# Mutations in a nanobody modelled against MsrB

The site on peptide methionine sulfoxide reductase MsrB, from Pseudomonadota, mixes aromatic and sulfur-containing side chains with polar and charged groups, spread over strands and loops. A binder has to cover this uneven surface while compensating any polar groups that it cuts off from water. All structures and binding effects described here were predicted by a model, and none is an experimental finding.

Target sequence: MPRKIEKTDAEWREMLDPEQHRVARLKGTEAPYTGAYWNVWDAGQYHCLCCGAELFDASAKFDAGCGWPSFSAPAVAENVEEIEDFSHGMYRIEVVCQHCGAHLGHVFDDGPAPTGQRYCINSASIKLDKK

Starting nanobody (VHH) sequence: QLQLQESGPGLVKPSETLSLTCTVSGGSLNVEGDLWSWIRQPPGKGLEWIGHIDSDEDTNYNPSLKNRVTISVDTSKNQFSLKLSSVTAADTAVYYCARPNADLMRMESRGQGTLVTVSS

Modelled complex:
């Protein structure tokens, strides 16, 4: 399915700082406890840093004790794509922005009820708009 | 299996250096990809990341603390340590050492925590 937003890698590099580009475009993972949002609890909406799509709401954010911002569900399910990931010798589910393909993080089945899901998201791929 | 235990003085005077050691048992510090970490929780406040050290002894520190922090490793004792210089009452906190897992994006192990009070 084609993305709503497509840019060249050079265009993304111009918009993003090196860490943001490494994580959001090259599928890196920020080091734990180093990102902007792992310990931020303000109300508001988290948008894709690259394209501005609404992805998560602070009401679904919970403390997973892991050093990354964690959500029990997306705010807009259609804006998040889940892709099987067999890299690093393991099976995971990658979470990407549906609109622009930005790497967001991964989702795991060890989250809180009722969803049972833990969306572990890189701060470098999102931006909080506080309410 | 793998366990982490903080040790060091519980009371430190202002302007002196806070020094803590984390002893790792049931596993090795020399594992590629592991980020041996220090975090703290001041009374009535949230967790604050201090920094980490990897198996190549490369360090990364919280920018707000970086000019006062040194994290080092002693592989012969399977320990890593924190030194925080020029302490004030604001550095009073429960200090934890930890080993997060970046591939599963979760904490694998964390110590029990040790309270360090900065007081004259």
């Amino acid at each position: 399915m084609p993305r709503k937003i497509e840019k060249t890698d050079a265009e993304w590099r111009e918009m993003l700082d090196p860490e943001q580009h490494r994580v959001a475009r090259l599928k890196g993972t920020e080091a734990p406890y180093t990102g902007a949002y792992w310990n931020v609890w303000d109300a508001g909406q988290y948008h894709c840093l690259c394209c501005g799509a609404e992805l998560f709401d602070a009401s679904a954010k919970f403390d997973a004790g892991c050093g990354w911002p964690s959500f029990s569900a997306p705010a807009v399910a259609e804006n998040v794509e889940e892709i099987e990931d067999f890299s690093h010798g393991m099976y995971r589910i990658e979470v990407v922005c549906q609109h622009c393909g930005a790497h967001l993080g991964h989702v795991f089945d060890d989250g809180p009820a009722p969803t049972g899901q833990r969306y572990c998201i890189n701060s470098a791929s999102i931006k909080l708009d506080k309410k | 299996q793998l366990q982490l235990q903080e040790s060091g003085p519980g009371l430190v005077k202002p302007s002196e250096t806070l020094s803590l050691t984390c002893t790792v048992s049931g596993g090795s510090l020399n594992v590629e990809g592991d980020l041996w970490s220090w975090i703290r929780q001041p009374p009535g406040k949230g967790l604050e990341w201090i920094g980490h050290i990897d198996s190549d002894e490369d360090t990364n520190y919280n920018p707000s603390l970086k000019n006062r922090v040194t994290i080092s490793v002693d592989t012969s004792k399977n320990q890593f340590s924190l030194k925080l210089s020029s302490v004030t009452a604001a550095d009073t906190a429960v200090y934890y050492c930890a080993r997060p897992n970046a591939d599963l994006m979760r904490m694998e192990s964390r110590g029990q925590g040790t309270l360090v009070t900065v007081s004259s």

Residues are numbered sequentially along each chain, without an antibody numbering scheme.

## N60L

Predicted affinity fell when N60, in the binder's CDR2, became leucine. Neither the starting design nor this more hydrophobic mutant could be placed reliably on the target, so contacts offered no explanation. The starting design was kept.

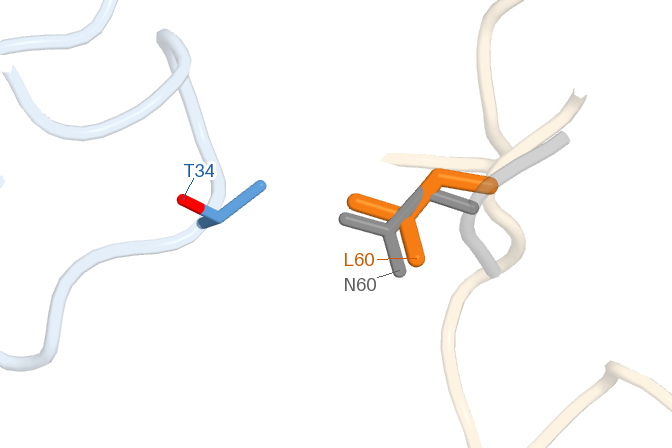
N60L near target T34, with the old side chain in gray, the new one in orange and the target in blue. Dashes in these pictures mark polar contacts in a single prediction; the text goes by what most predictions agree on, which may be fewer bonds.

## A102I

A102I, in CDR3, came out ahead in the prediction. Whereas the alanine design had no dependable binding position, I102 rested against target T29, P32 and W68. The larger hydrocarbon side chain probably reached a loop surface that a methyl group could not. This mutant became the best design so far.

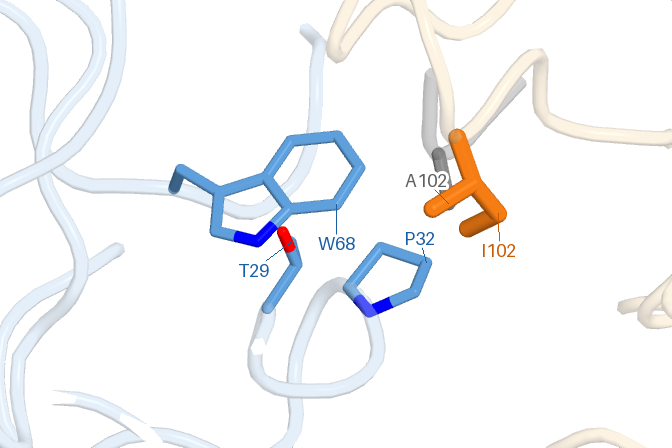
A102I with target T29, P32 and W68.

## M105I

On the A102I background, the CDR3 mutation M105I had a negative predicted effect. M105 had contacted target W68, F108 and C120 and formed a backbone hydrogen bond to R118, but the mutant's placement was uncertain. Isoleucine branches next to the backbone and may have fitted this space less well than flexible methionine, which was retained.

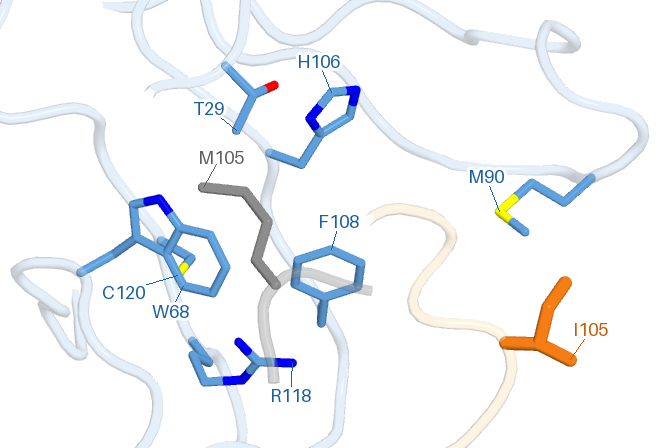
M105I laid onto the earlier design's pose, with target residues including W68, F108, R118 and C120.

## M105L

Leucine at the same position also came out behind in the prediction and was dropped. The methionine contacts again gave way to an unreliable placement. Leucine is close to methionine in size and is also nonpolar, which suggested that shape mattered here.

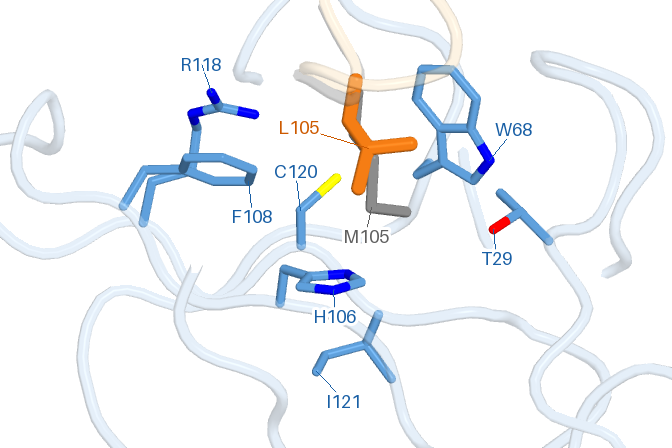
M105L among target residues including W68, F108, R118 and C120.

## L104D

The modelled interaction got weaker with L104D in CDR3. L104 had lain against target M90, with its backbone hydrogen-bonded to R118, whereas the mutant had no well-defined binding mode. A carboxylate is costly to remove from water and was probably a poor partner for the target methionine. Leucine stayed.

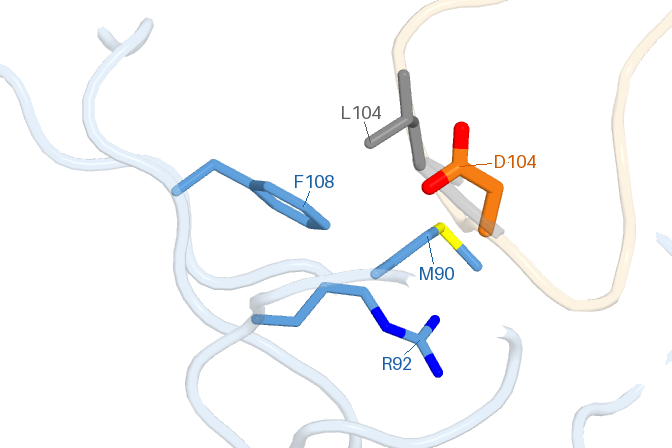
L104D with target M90, R92 and F108.

## D103F

Predicted affinity rose sharply with D103F in CDR3. D103 had formed a hydrogen bond to target H88 and touched M90. Phenylalanine gave up that bond, packed against both residues and preserved the backbone hydrogen bond to target R92.

An aromatic ring plausibly suited the histidine and methionine surfaces better than a small charged group. The gain came even though binder W49 lost contact with target W38, and binder I102 with target P32 and W68. The best design so far now carried A102I and D103F.

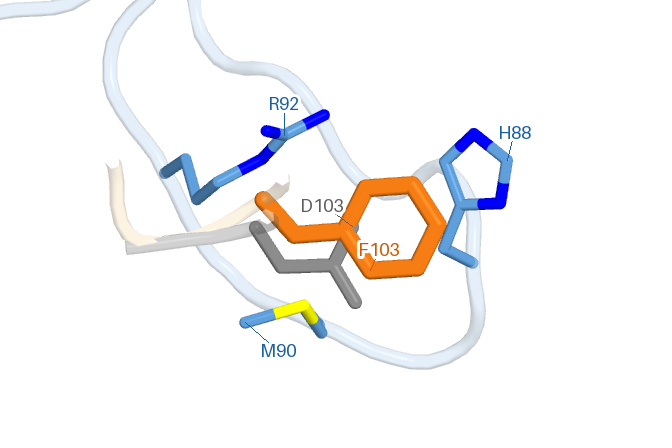
D103F with target H88, M90 and R92.

## M105P

The M105P mutant was expected to be a weaker binder than this double mutant and was not kept. M105 had contacted target T29, W68 and C120. Proline exchanged T29 for F108 and retained the backbone hydrogen bond to R118.

The binder also shifted, bringing its L47 against target W38 and its P100 against target Y33 and W68. Binder L104 lost its backbone bond to target R118, while binder R106 lost its salt bridge to target D110 and moved away from the like charge of R118. The broken polar links may have outweighed the added packing.

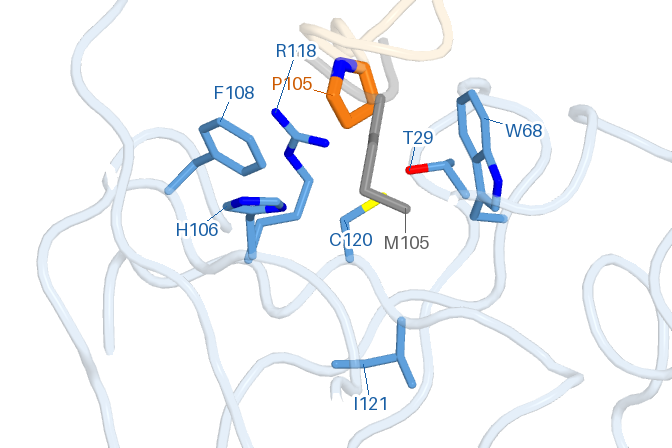
M105P with target residues including T29, W68, F108, R118 and C120.

## I102H

The predicted effect of I102H was negative. Histidine maintained isoleucine's contact with target T29 and added a hydrogen bond to that residue's backbone. The bond may not have repaid the cost of partly burying a polar ring, although the contacts alone did not explain the decline. I102 was retained.

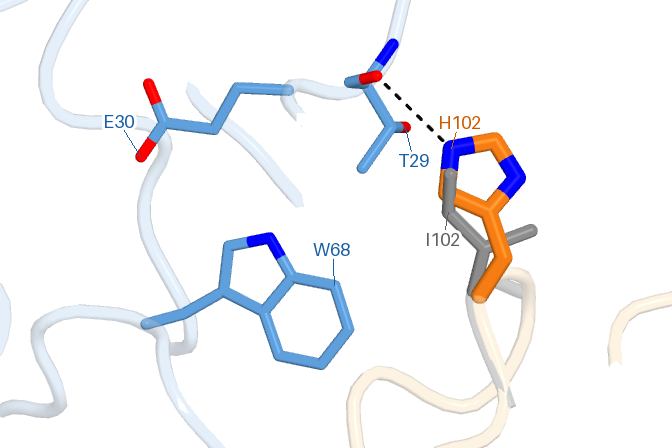
I102H with target T29, E30 and W68.

## M105V

With M105V, predicted affinity fell steeply. Like proline, valine touched target W68, F108 and C120, lost T29 and kept the backbone bond to R118. Binder L47 and P100 gained contacts with target W38 and W68, respectively, but binder L104 lost its backbone bond to R118. Seating a shorter side chain may have disturbed the neighbouring backbone. The mutation was discarded.

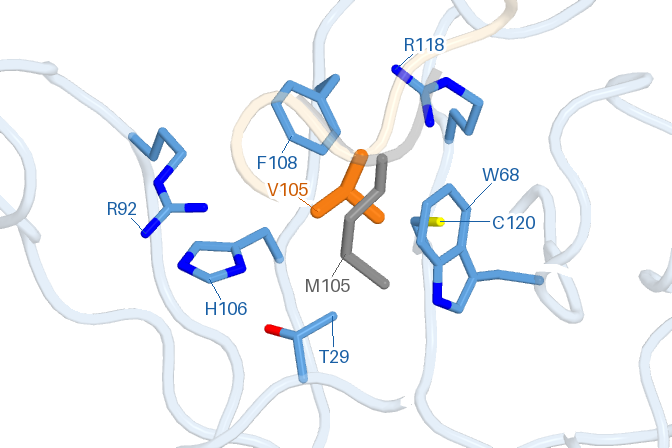
M105V with target residues including T29, W68, F108, R118 and C120.

## R106W

R106W, in CDR3, came out far behind in the prediction. Arginine had formed a salt bridge with target D110, despite lying near the positive charge of target R118. Tryptophan only grazed target W68 and R118.

Binder L35 and L47 picked up contacts with target A31 and W38, respectively, while the L104 backbone bond and the contact between binder M107 and target Y33 disappeared. Relieving the charge repulsion apparently did not offset these losses and the missing salt bridge, and R106 stayed.

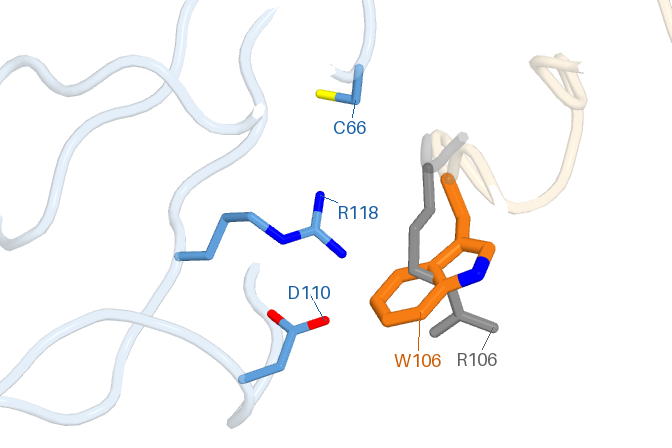
R106W with target C66, D110 and R118.

## R106H

The modelled interaction also became much weaker with R106H, which was set aside. Histidine, shorter than arginine and mostly neutral, replaced the salt bridge with glancing contacts to target C66, W68, D110 and R118. Binder L47 gained packing against target W38 and a backbone hydrogen bond to target N39, but the L104 backbone bond was again lost. Both replacements thus pointed to a need for arginine's reach and charge.

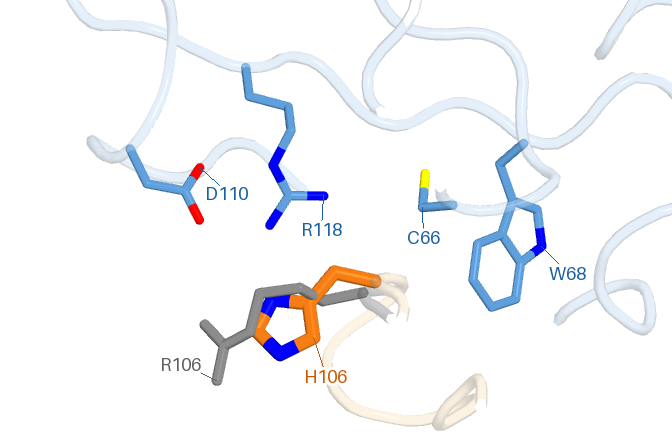
R106H with target C66, W68, D110 and R118.

## I102P

I102P had a strongly negative predicted effect. Isoleucine had rested on target T29, whereas the proline mutant could not be positioned with confidence. Proline restricts the backbone and removes its amide hydrogen, so it may have distorted CDR3. The double mutant remained the best design so far.

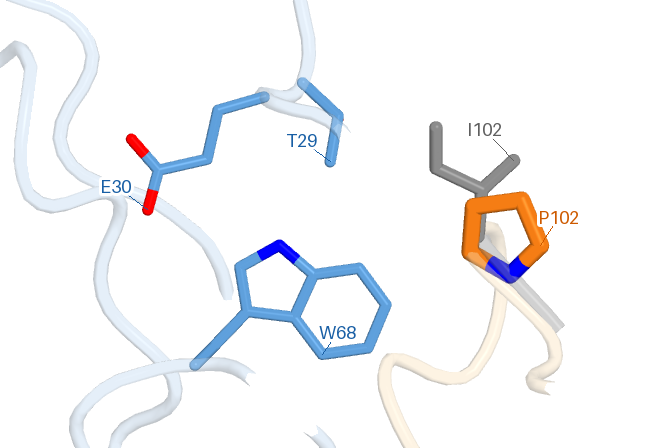
I102P with target T29, E30 and W68.

## P100I

Predicted affinity rose with P100I in CDR3. Proline had touched only target P32, while isoleucine kept that contact and also reached Y33 and W68. The gain probably reflected fuller coverage of these nonpolar rings, although greater backbone freedom could have contributed. P100I joined A102I and D103F in the best design so far.

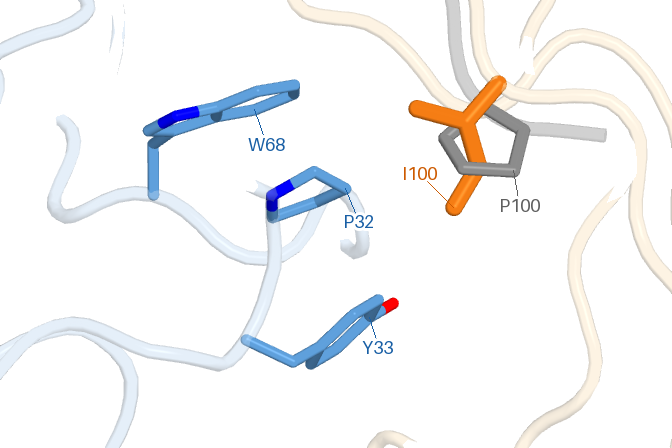
P100I with target P32, Y33 and W68.

## M105L with P100I, A102I and D103F

In the triple mutant, M105L again gave what was expected to be a weaker binder. This time leucine had a defined position, preserving methionine's contacts with target W68 and C120 and the backbone bond to R118, and adding F108. These contacts did not explain the decline, though a less comfortable fit for a branched side chain remained plausible. Methionine was kept.

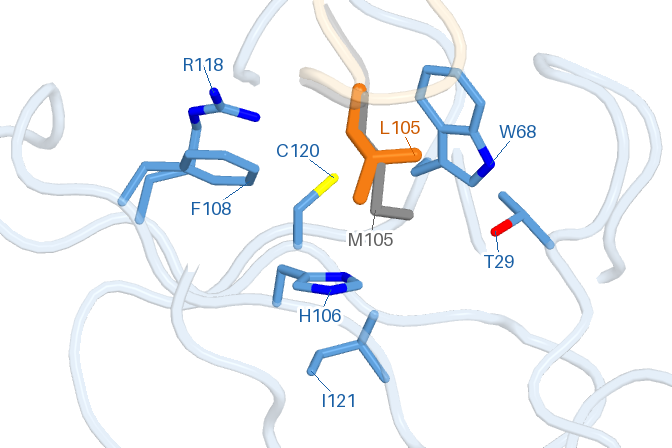
M105L with target residues including W68, F108, R118 and C120.

## M107H

The CDR3 mutant M107H came out behind in the prediction and was not carried forward. M107 had leaned on target Y33. Histidine held that contact, added one with target C66, and formed hydrogen bonds to Y33 and the backbone of target G65. The extra contacts did not account for the result, but the cost of desolvating histidine may have exceeded their value.

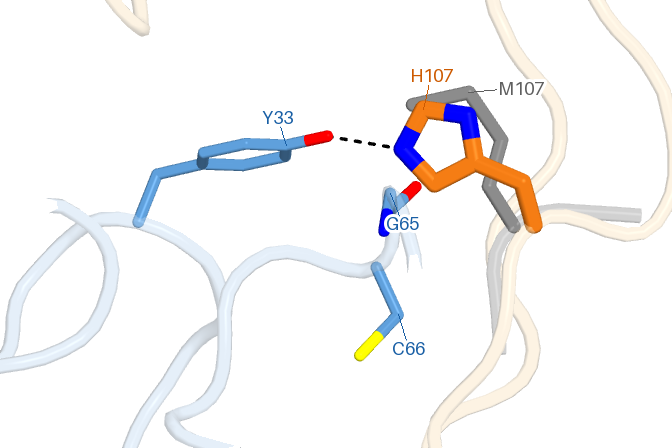
M107H with target Y33, G65 and C66.

## The combination of P100I, A102I and D103F

The best design overall carried P100I, A102I and D103F. It was expected to be a much stronger binder than the starting design, and its interface was predicted with moderate confidence.

Final sequence: QLQLQESGPGLVKPSETLSLTCTVSGGSLNVEGDLWSWIRQPPGKGLEWIGHIDSDEDTNYNPSLKNRVTISVDTSKNQFSLKLSSVTAADTAVYYCARINIFLMRMESRGQGTLVTVSS

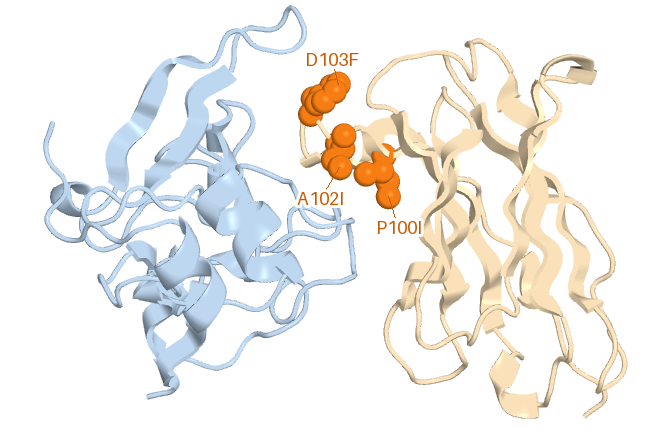
The whole final complex, with the target in pale blue, the binder in pale orange and the side chains changed by P100I, A102I and D103F as orange spheres.

## What the predictions favored

Binder CDR3 carried most of the modelled interface. It was supported by CDR1 residue L35 on target P32, framework I39 on target Y33, and framework W49 on target A31, Y33 and T34. None of these supporting positions was varied.

The predictions favored substantial nonpolar side chains along CDR3: isoleucine at 100 against target P32, Y33 and W68, isoleucine at 102 against T29, phenylalanine at 103 against H88 and M90, and leucine at 104 against M90. At 105, beside target W68 and C120, unbranched methionine ranked above every replacement tried, and methionine was also preferred to histidine at 107, against target Y33. The polar links to preserve were the salt bridge from binder R106 to target D110 and the backbone hydrogen bonds from binder 103 to target R92 and from binder 104 and 105 to target R118.

The predictions disfavored aspartate at binder 103 or 104, proline at 100, 102 or 105, branched side chains at 105, tryptophan or histidine at 106 and, for no evident reason, leucine at 60. They also argued against trading a nonpolar side chain for histidine at 102 or 107, even when the exchange added hydrogen bonds.